The site on Holliday junction resolvase RecU from Mycoplasmoides poses a problem of mixed chemistry. Aromatic and aliphatic side chains lie among glutamates, amides and stretches of loop backbone, so a binder has to cover greasy surface without leaving polar groups buried and unpaired.

The target sequence is: MQFYQNRGMFTETLVNNTIDWYYMQNIAFFKKNHVPLKLNKIDKSNRRIYGQILKAGLDYYGLYQGQYIEFEVKETQQPDFMLTQLKKHQFYQMQRIEKFGGITFLILNFLCAEKIYFIPFAAIEKLKQEQIKKISLEWCQKNAREMQIHFPGIIKWLDFLNKK

The starting design is an 87-residue helical minibinder: DIEESVRELEAEADREFEEAAREIRSERARSSRRRRRRRYRRHRVRAARSRFRELARQMSEQATPSNLDDYAERYRRFFARILRSLR

The two are predicted to dock like this:
């Protein structure tokens, strides 16, 4: 498995900073999901652990005023985000949480344009129903809400939970 | 003076981003994987640089003499987080 995915991701740094800020302001509780492992074997003689990476939920989870929230953070260097980069199990997790009354969304950073968008699950679901295979920068400019970076590196995703 | 303090912070950030960009340009890329990673890192430095210019502008608009030190400290803390993520 490739080790370099998401390490040092700029958008994740904004998210982590915002998580700390939400907690310190007594607004909400969020945490990053760690990759769960299923232990298959422990070889004590060689100090080795053999395991497999399990399919996990979304990158982040939390609570806001009793609402359960999970969200994913993605970046692209292209003006398009291919929906295949949101894995099937991530989409099904979002759908499942929404079915039970939770809230899910995607934070999408287009690095080429230096713009961050809030993409609610309903929009992702609609795109899939229409057999659209990507979220383009152009689509976001017309159909999504841009997230601003507040001083000092806060992106306030909770402000986007109600539609406008 | 708020504008002078903000200019000094922005200049410091620009110097660090320029150094990071220079380091990336000087790296030998022997494989397609290393070349792709180098391109990705260049894009991240450029994006970070642009964002810190915007944050400096926000500080100039929002800070007062009484809270400038707090703004500067929070700017520096976030800058340190970003710089670590680029390396």
């Amino acid at each position: 498995m490739q080790f370099y995915q998401n390490r040092g991701m700029f958008t994740e740094t904004l998210v982590n900073n915002t998580i700390d800020w939400y907690y310190m302001q007594n607004i909400a509780f969020f945490k990053k999901n760690h990759v769960p492992l299923k232990l298959n074997k422990i070889d004590k003689s060689n100090r080795r652990i053999y395991g497999q990476i399990l399919k996990a939920g979304l990158d982040y989870y939390g609570l806001y005023q009793g609402q359960y929230i999970e969200f994913e953070v993605k970046e692209t260097q292209q003006p398009d985000f291919m929906l295949t980069q949101l894995k099937k199990h991530q989409f099904y997790q979002m759908q499942r949480i929404e079915k039970f009354g939770g809230i899910t969304f995607l934070i999408l950073n287009f690095l080429c344009a230096e713009k961050i968008y809030f993409i609610p699950f309903a929009a992702i679901e609609k795109l899939k129903q229409e057999q659209i295979k990507k979220i383009s920068l152009e689509w976001c400019q017309k159909n999504a809400r841009e997230m601003q970076i507040h001083f000092p590196g806060i992106i306030k995703w909770l402000d986007f939970l109600n539609k406008k | 003076d708020i504008e002078e303090s903000v200019r000094e912070l922005e200049a410091e950030a620009d110097r660090e981003f320029e150094e990071a960009a220079r380091e990336i340009r000087s790296e030998r890329a022997r494989s397609s994987r290393r070349r792709r990673r180098r391109r990705y890192r260049r894009h991240r430095v450029r994006a970070a640089r642009s964002r810190f210019r915007e944050l400096a502008r926000q500080m100039s608009e929002q800070a007062t003499p009484s809270n400038l030190d707090d703004y500067a400290e929070r700017y520096r803390r976030f800058f340190a987080r970003i710089l670590r993520s680029l390396r």

Binder helix 2 runs from the target's Glu75 and Gln77, past Phe10 and Glu114, to the loop spanning Ile149 to Gly153. Binder helix 3 meets that same loop and the target helix bearing Thr13, Leu14 and Asn17. All structures and outcomes here are computed predictions, plausible but untested by experiment. Each mutant is built on, and compared with, the best design so far, called the baseline.

Changing Gln58 to Leu and Phe78 to Tyr gives a mutant that underperforms the starting design in silico. Gln58 hydrogen-bonds to the backbone of target Ile149 and Phe151, while Phe78 nestles among target Leu14, Asn17, Pro152 and Gly153. Leucine's side chain cannot make those bonds, and tyrosine may bury a hydroxyl, but the mutant has no reliable pose and either change could be responsible.

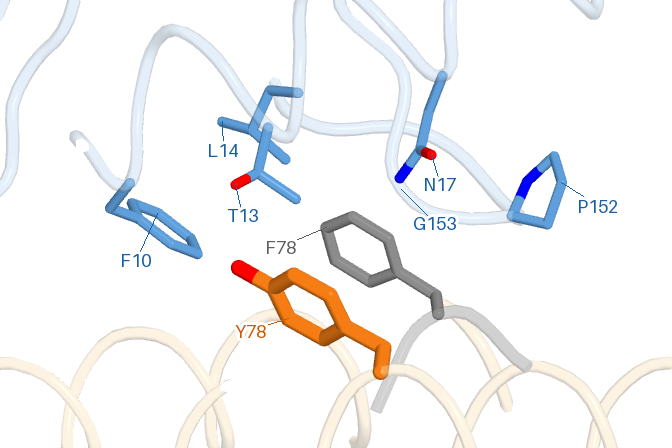
Phe78 to Tyr, with the old side chain gray, the new one orange and target residues, including Leu14, Asn17 and Pro152, blue. Dashes in these pictures mark polar contacts in a single prediction; a bond that most other predictions lack is treated as absent in the text.

With His43 to Leu and Arg81 to Gln, the design outperforms the baseline in silico by a wide margin. On helix 2, leucine rests against target Gln77 as histidine did. On helix 3, position 81 trades a salt bridge with target Asp20 for a hydrogen bond to Asn17. Binder Tyr40 also gains contact with target Leu111, and binder Leu55 with target Ile149, suggesting a closer hydrophobic fit. Neither mutation can be credited alone, and both are carried forward.

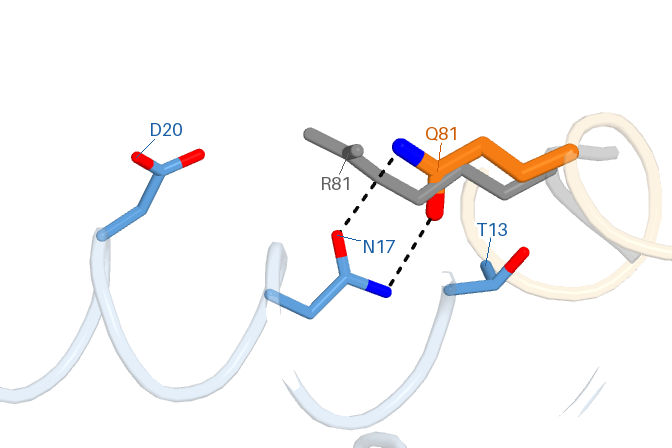
Arg81 to Gln beside target Thr13, Asn17 and Asp20.

Tyr40 to Arg greatly underperforms in silico. The tyrosine, on helix 2, hydrogen-bonds to target Glu75 and lies against Gln77 and Leu111, whereas arginine keeps only Gln77. Contacts shift elsewhere too: binder Arg46 gains a bond to the backbone of target Cys112, but binder Gln81 loses its bond to target Asn17. A rigid ring with a polar tip seems to suit this mixed patch better than a flexible cation.

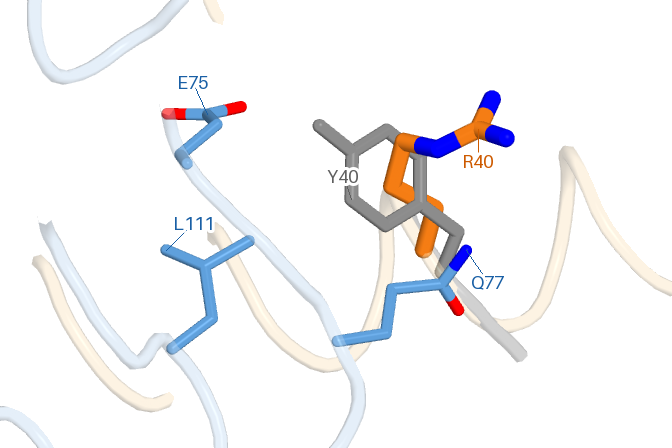
Tyr40 to Arg with target Glu75, Gln77 and Leu111.

Mutating Leu43 to Phe makes the design underperform heavily in silico. Leucine sits against target Gln77, while the phenylalanine mutant cannot be placed with confidence. Both residues are hydrophobic, so the larger, rigid ring may simply fit poorly.

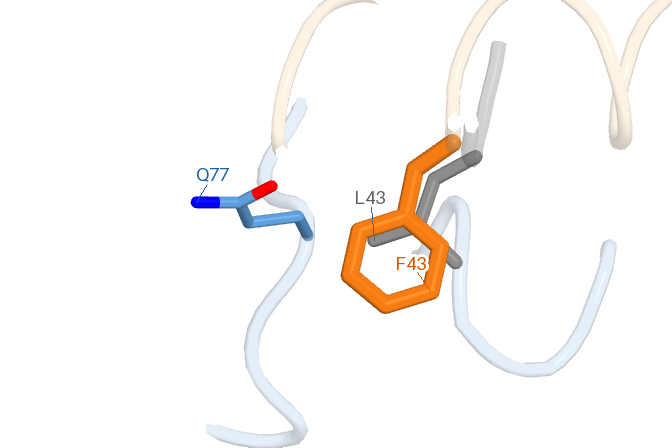
Leu43 to Phe next to target Gln77.

The Arg74 to Val mutant underperforms by a large margin in silico. From helix 3, arginine lies along target Phe151 and Pro152, a reminder that a charged residue can also supply packing surface. Valine yields no dependable pose; it is probably too short, and its branched shape is less favorable in a helix.

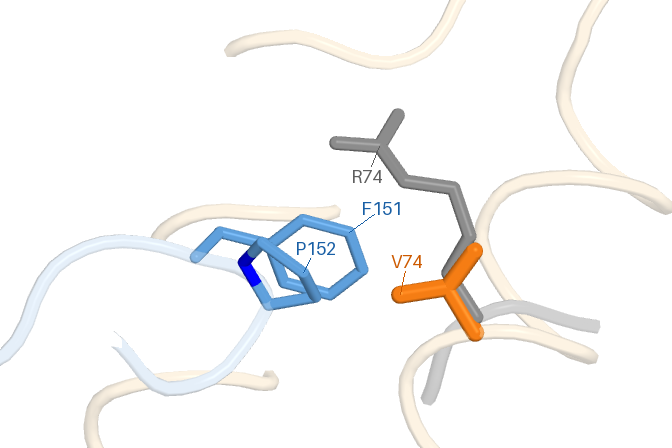
Arg74 to Val, overlaid on the baseline pose, with target Phe151 and Pro152.

In silico, Ser50 to Asp strongly underperforms. This helix 2 serine hydrogen-bonds to target Glu114. The mutant's placement is uncertain, but aspartate would put one carboxylate against another, likely exchanging that bond for repulsion.

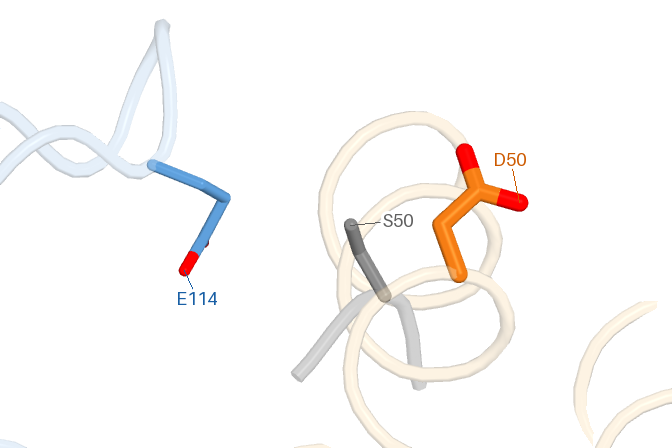
Ser50 to Asp opposite target Glu114.

Changing Tyr71 to Thr leaves the design underperforming badly in silico. The helix 3 tyrosine is among the side chains surrounding target Phe151, and with threonine no convincing complex emerges. A small polar residue presumably cannot replace the broad face of a ring.

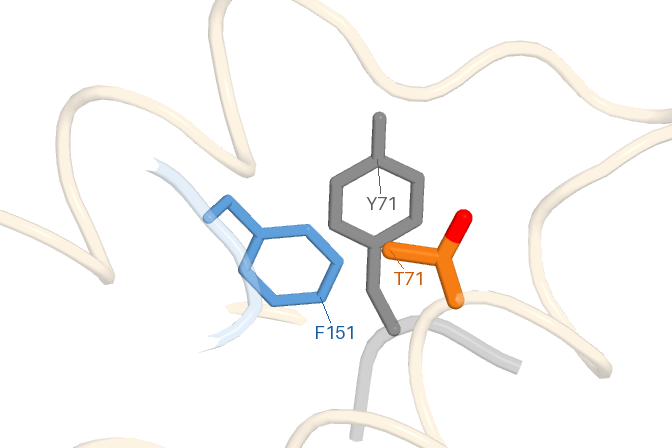
Tyr71 to Thr beside target Phe151.

Together, Leu43 to Thr and Arg44 to Asn greatly underperform in silico. Threonine still touches target Gln77 and adds Leu111. Arginine, however, reaches the backbone of target Arg7 and Gly8 with hydrogen bonds and leans on Leu111, while the shorter asparagine only grazes Phe10, Glu75 and Leu111. Farther along helix 2, Leu55 loses target Ile149 and Phe151. Lost reach at position 44 is a plausible cause, though the two mutations are not separated.

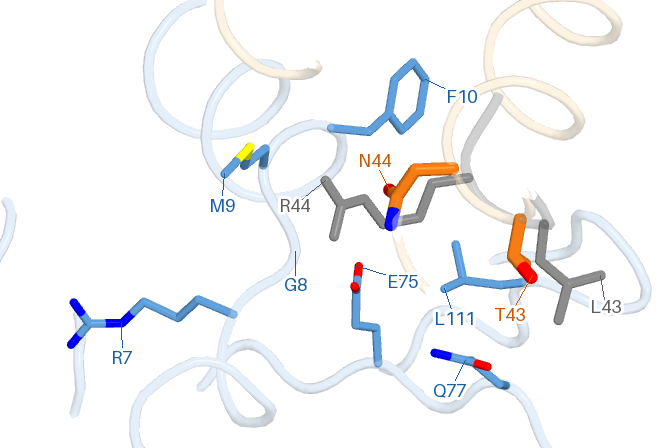
Leu43 to Thr and Arg44 to Asn, with target residues including Arg7, Gly8, Gln77 and Leu111.

Ala48 to Lys underperforms sharply in silico. The alanine methyl on helix 2 sits against target Phe10, and the lysine mutant has no trustworthy pose. A long, charged chain probably lacks room so close to the ring.

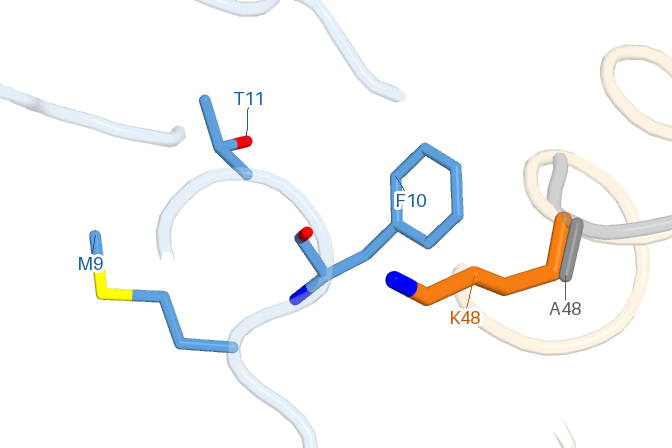
Ala48 to Lys, overlaid on the baseline pose, with target Met9, Phe10 and Thr11.

Ala47 to Gln outperforms the baseline in silico. This alanine only brushes target Leu111 and Glu114, whereas glutamine extends to pack against Phe10 and Glu114 and hydrogen-bond to Asn109. Binder Arg36 and Arg39 also gain hydrogen bonds to target Gln77, although binder Arg51 loses target Ile116. Position 47 appears to face a gap with a polar partner inside, which an amide can fill. Gln47 joins the baseline.

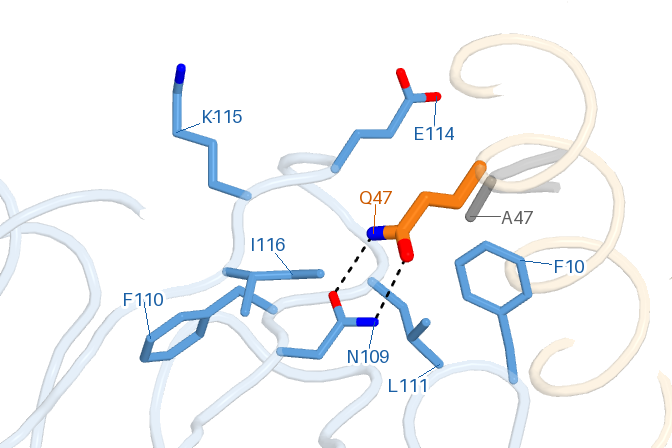
Ala47 to Gln among target residues including Phe10, Asn109, Leu111 and Glu114.

With Arg74 to Asn, the design underperforms severely in silico. Arginine's packing against target Phe151 and Pro152 gives way to an unresolved pose. Since both valine and the polar asparagine fare poorly here, length looks more important than polarity.

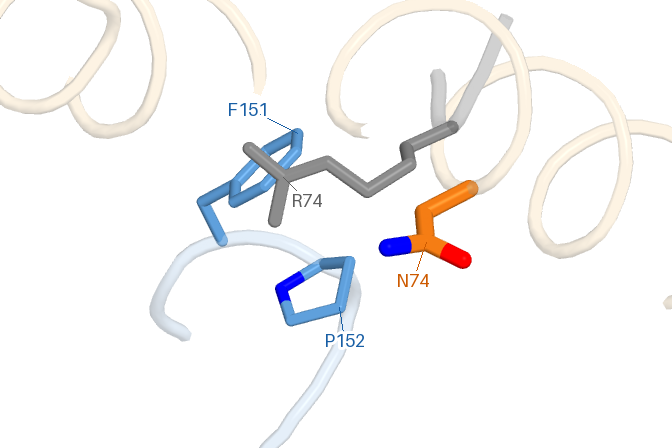
Arg74 to Asn near target Phe151 and Pro152.

The Phe78 to Asp mutant greatly underperforms in silico. The ring spans target Leu14 and Asn17 on one side and Pro152 and Gly153 on the other. Aspartate gives no reliable placement, probably because it removes that packing and brings a charge into a largely nonpolar spot.

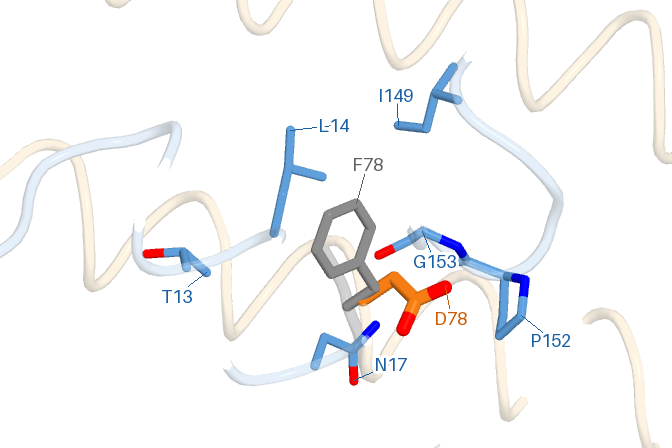
Phe78 to Asp, overlaid on the baseline pose, with target Leu14, Asn17, Pro152 and Gly153.

Combining Tyr71 to Phe with Phe78 to Met yields a mutant that underperforms in silico. Phe71 retains the contact with target Phe151, and Met78 keeps target Leu14, Asn17 and Gly153 but loses Pro152. Flexible methionine may fill the space less well than a ring, though the missing hydroxyl at position 71 could also matter.

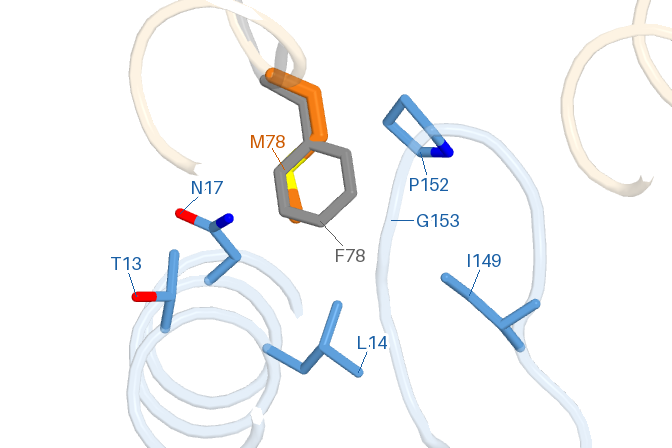
Phe78 to Met with target Leu14, Asn17, Pro152 and Gly153.

Arg37 to Ala roughly matches the baseline in silico. Neither side chain makes a lasting contact with the target from this helix 2 position, which fits the neutral result. The baseline keeps arginine.

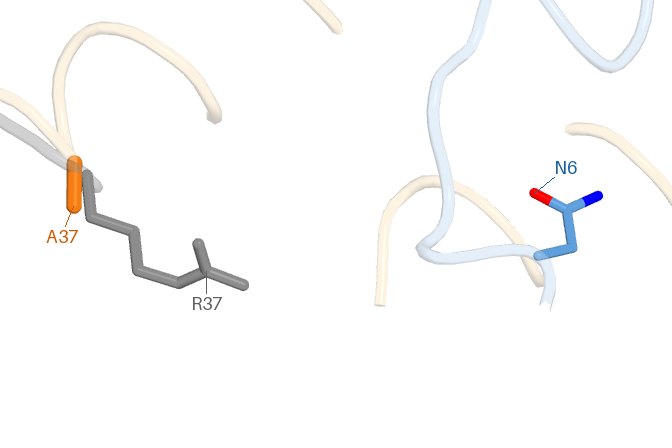
Arg37 to Ala with target Asn6.

A mutant carrying Gln62 to Lys and Phe78 to Met underperforms by a wide margin in silico. Position 62 only skims target Phe151 before and after, while position 78 keeps target Leu14 and Gly153 but loses Asn17 and Pro152. Both Met78 mutants lose ground, which casts suspicion on methionine, but neither tests it alone.

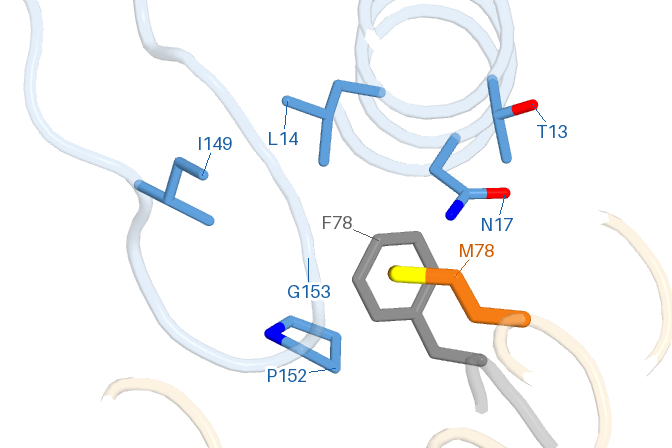
Phe78 to Met amid target residues including Leu14, Asn17 and Gly153.

In silico, Arg44 to Ser with Leu55 to Tyr strongly underperforms. In the baseline, Arg44 bonds to the backbone of target Gly8 and touches Leu111, and Leu55 fits against target Ile149, Phe151, Pro152 and Gly153. Serine may be too short and tyrosine too bulky, but without a credible pose both ideas remain guesses.

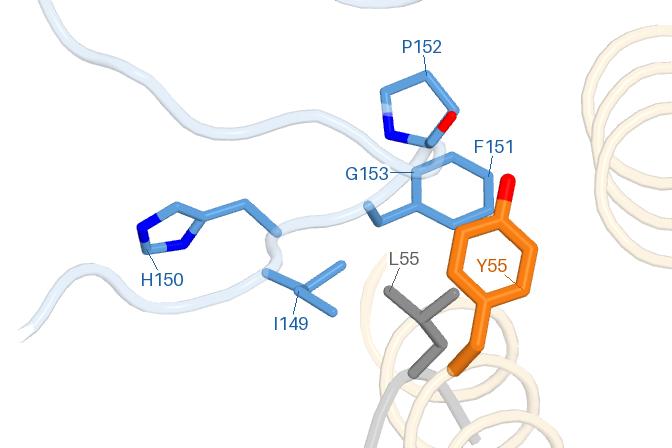
Leu55 to Tyr at the target loop from Ile149 to Gly153.

Leu55 to His paired with Ile82 to Asn underperforms heavily in silico. Leu55 covers the target's Phe151 loop, and Ile82, on helix 3, meets target Phe10 and Thr13. The mutant cannot be positioned reliably. Both changes make a hydrophobic contact polar, so either could account for the loss.

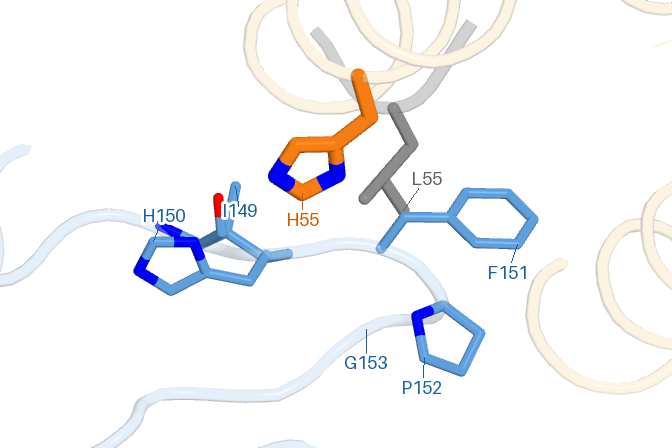
Leu55 to His, overlaid on the baseline pose, with target Ile149 to Gly153.

Asp14 to Leu outperforms the baseline in silico. This binder position lies on helix 1 and has no steady target contact in either form. Elsewhere, binder Tyr40, Leu43 and Arg44 gain packing against target Glu75, Cys112 and Phe10, respectively, while binder Arg51 loses a bond to the backbone of target Glu114 and binder Leu55 loses target Pro152. Direct contacts do not explain the gain, but leucine favors helices more than aspartate does and may steady the fold. The mutation is kept.

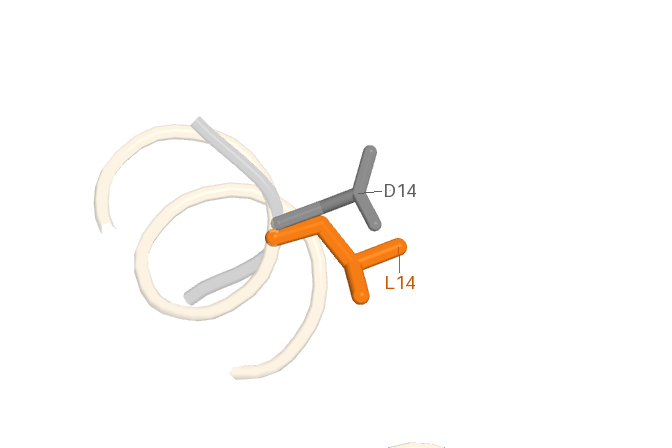
Asp14 to Leu on the binder, with no target residue near enough to draw.

The best design therefore carries Asp14 to Leu, His43 to Leu, Ala47 to Gln and Arg81 to Gln. It far outperforms the start in silico, and its interface is predicted with confidence.

Its sequence is: DIEESVRELEAEALREFEEAAREIRSERARSSRRRRRRRYRRLRVRQARSRFRELARQMSEQATPSNLDDYAERYRRFFAQILRSLR

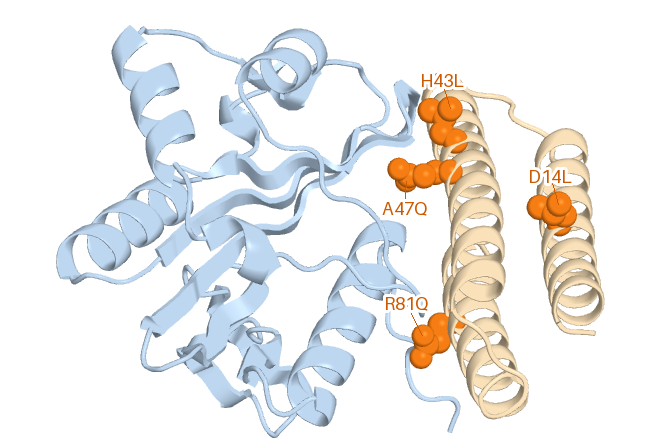
The final complex, with the target pale blue, the binder pale orange and side chains that differ from the start as orange spheres.

For this target, the predictions favor a binder that surrounds the Phe151 loop with broad packing surfaces. That means aliphatic Leu55 and Met59, aromatic rings at 71, 75 and 78, and a long side chain at 74, with Gln58 bonding to the loop backbone. Target Phe10 is best met by a small residue at binder position 48 and by hydrophobic Ile82 and Leu86.

Along the more polar part of the site, the predictions favor side chains matched in reach to their partners: binder Tyr40 and Arg44 for target Glu75, Gln47 for target Asn109, Ser50 for target Glu114, and a medium-sized Leu43 against target Gln77. Glutamine at binder position 81 is favored in combination with Leu43, and leucine at 14 appears to help from outside the interface. The changes to avoid are acids at binder positions 50 and 78, arginine in place of the ring at 40, added bulk at 43 and 48, and short side chains at 71 and 74. Paired mutations also argue, less directly, against shortening Arg44 or putting polar groups at 55 and 82.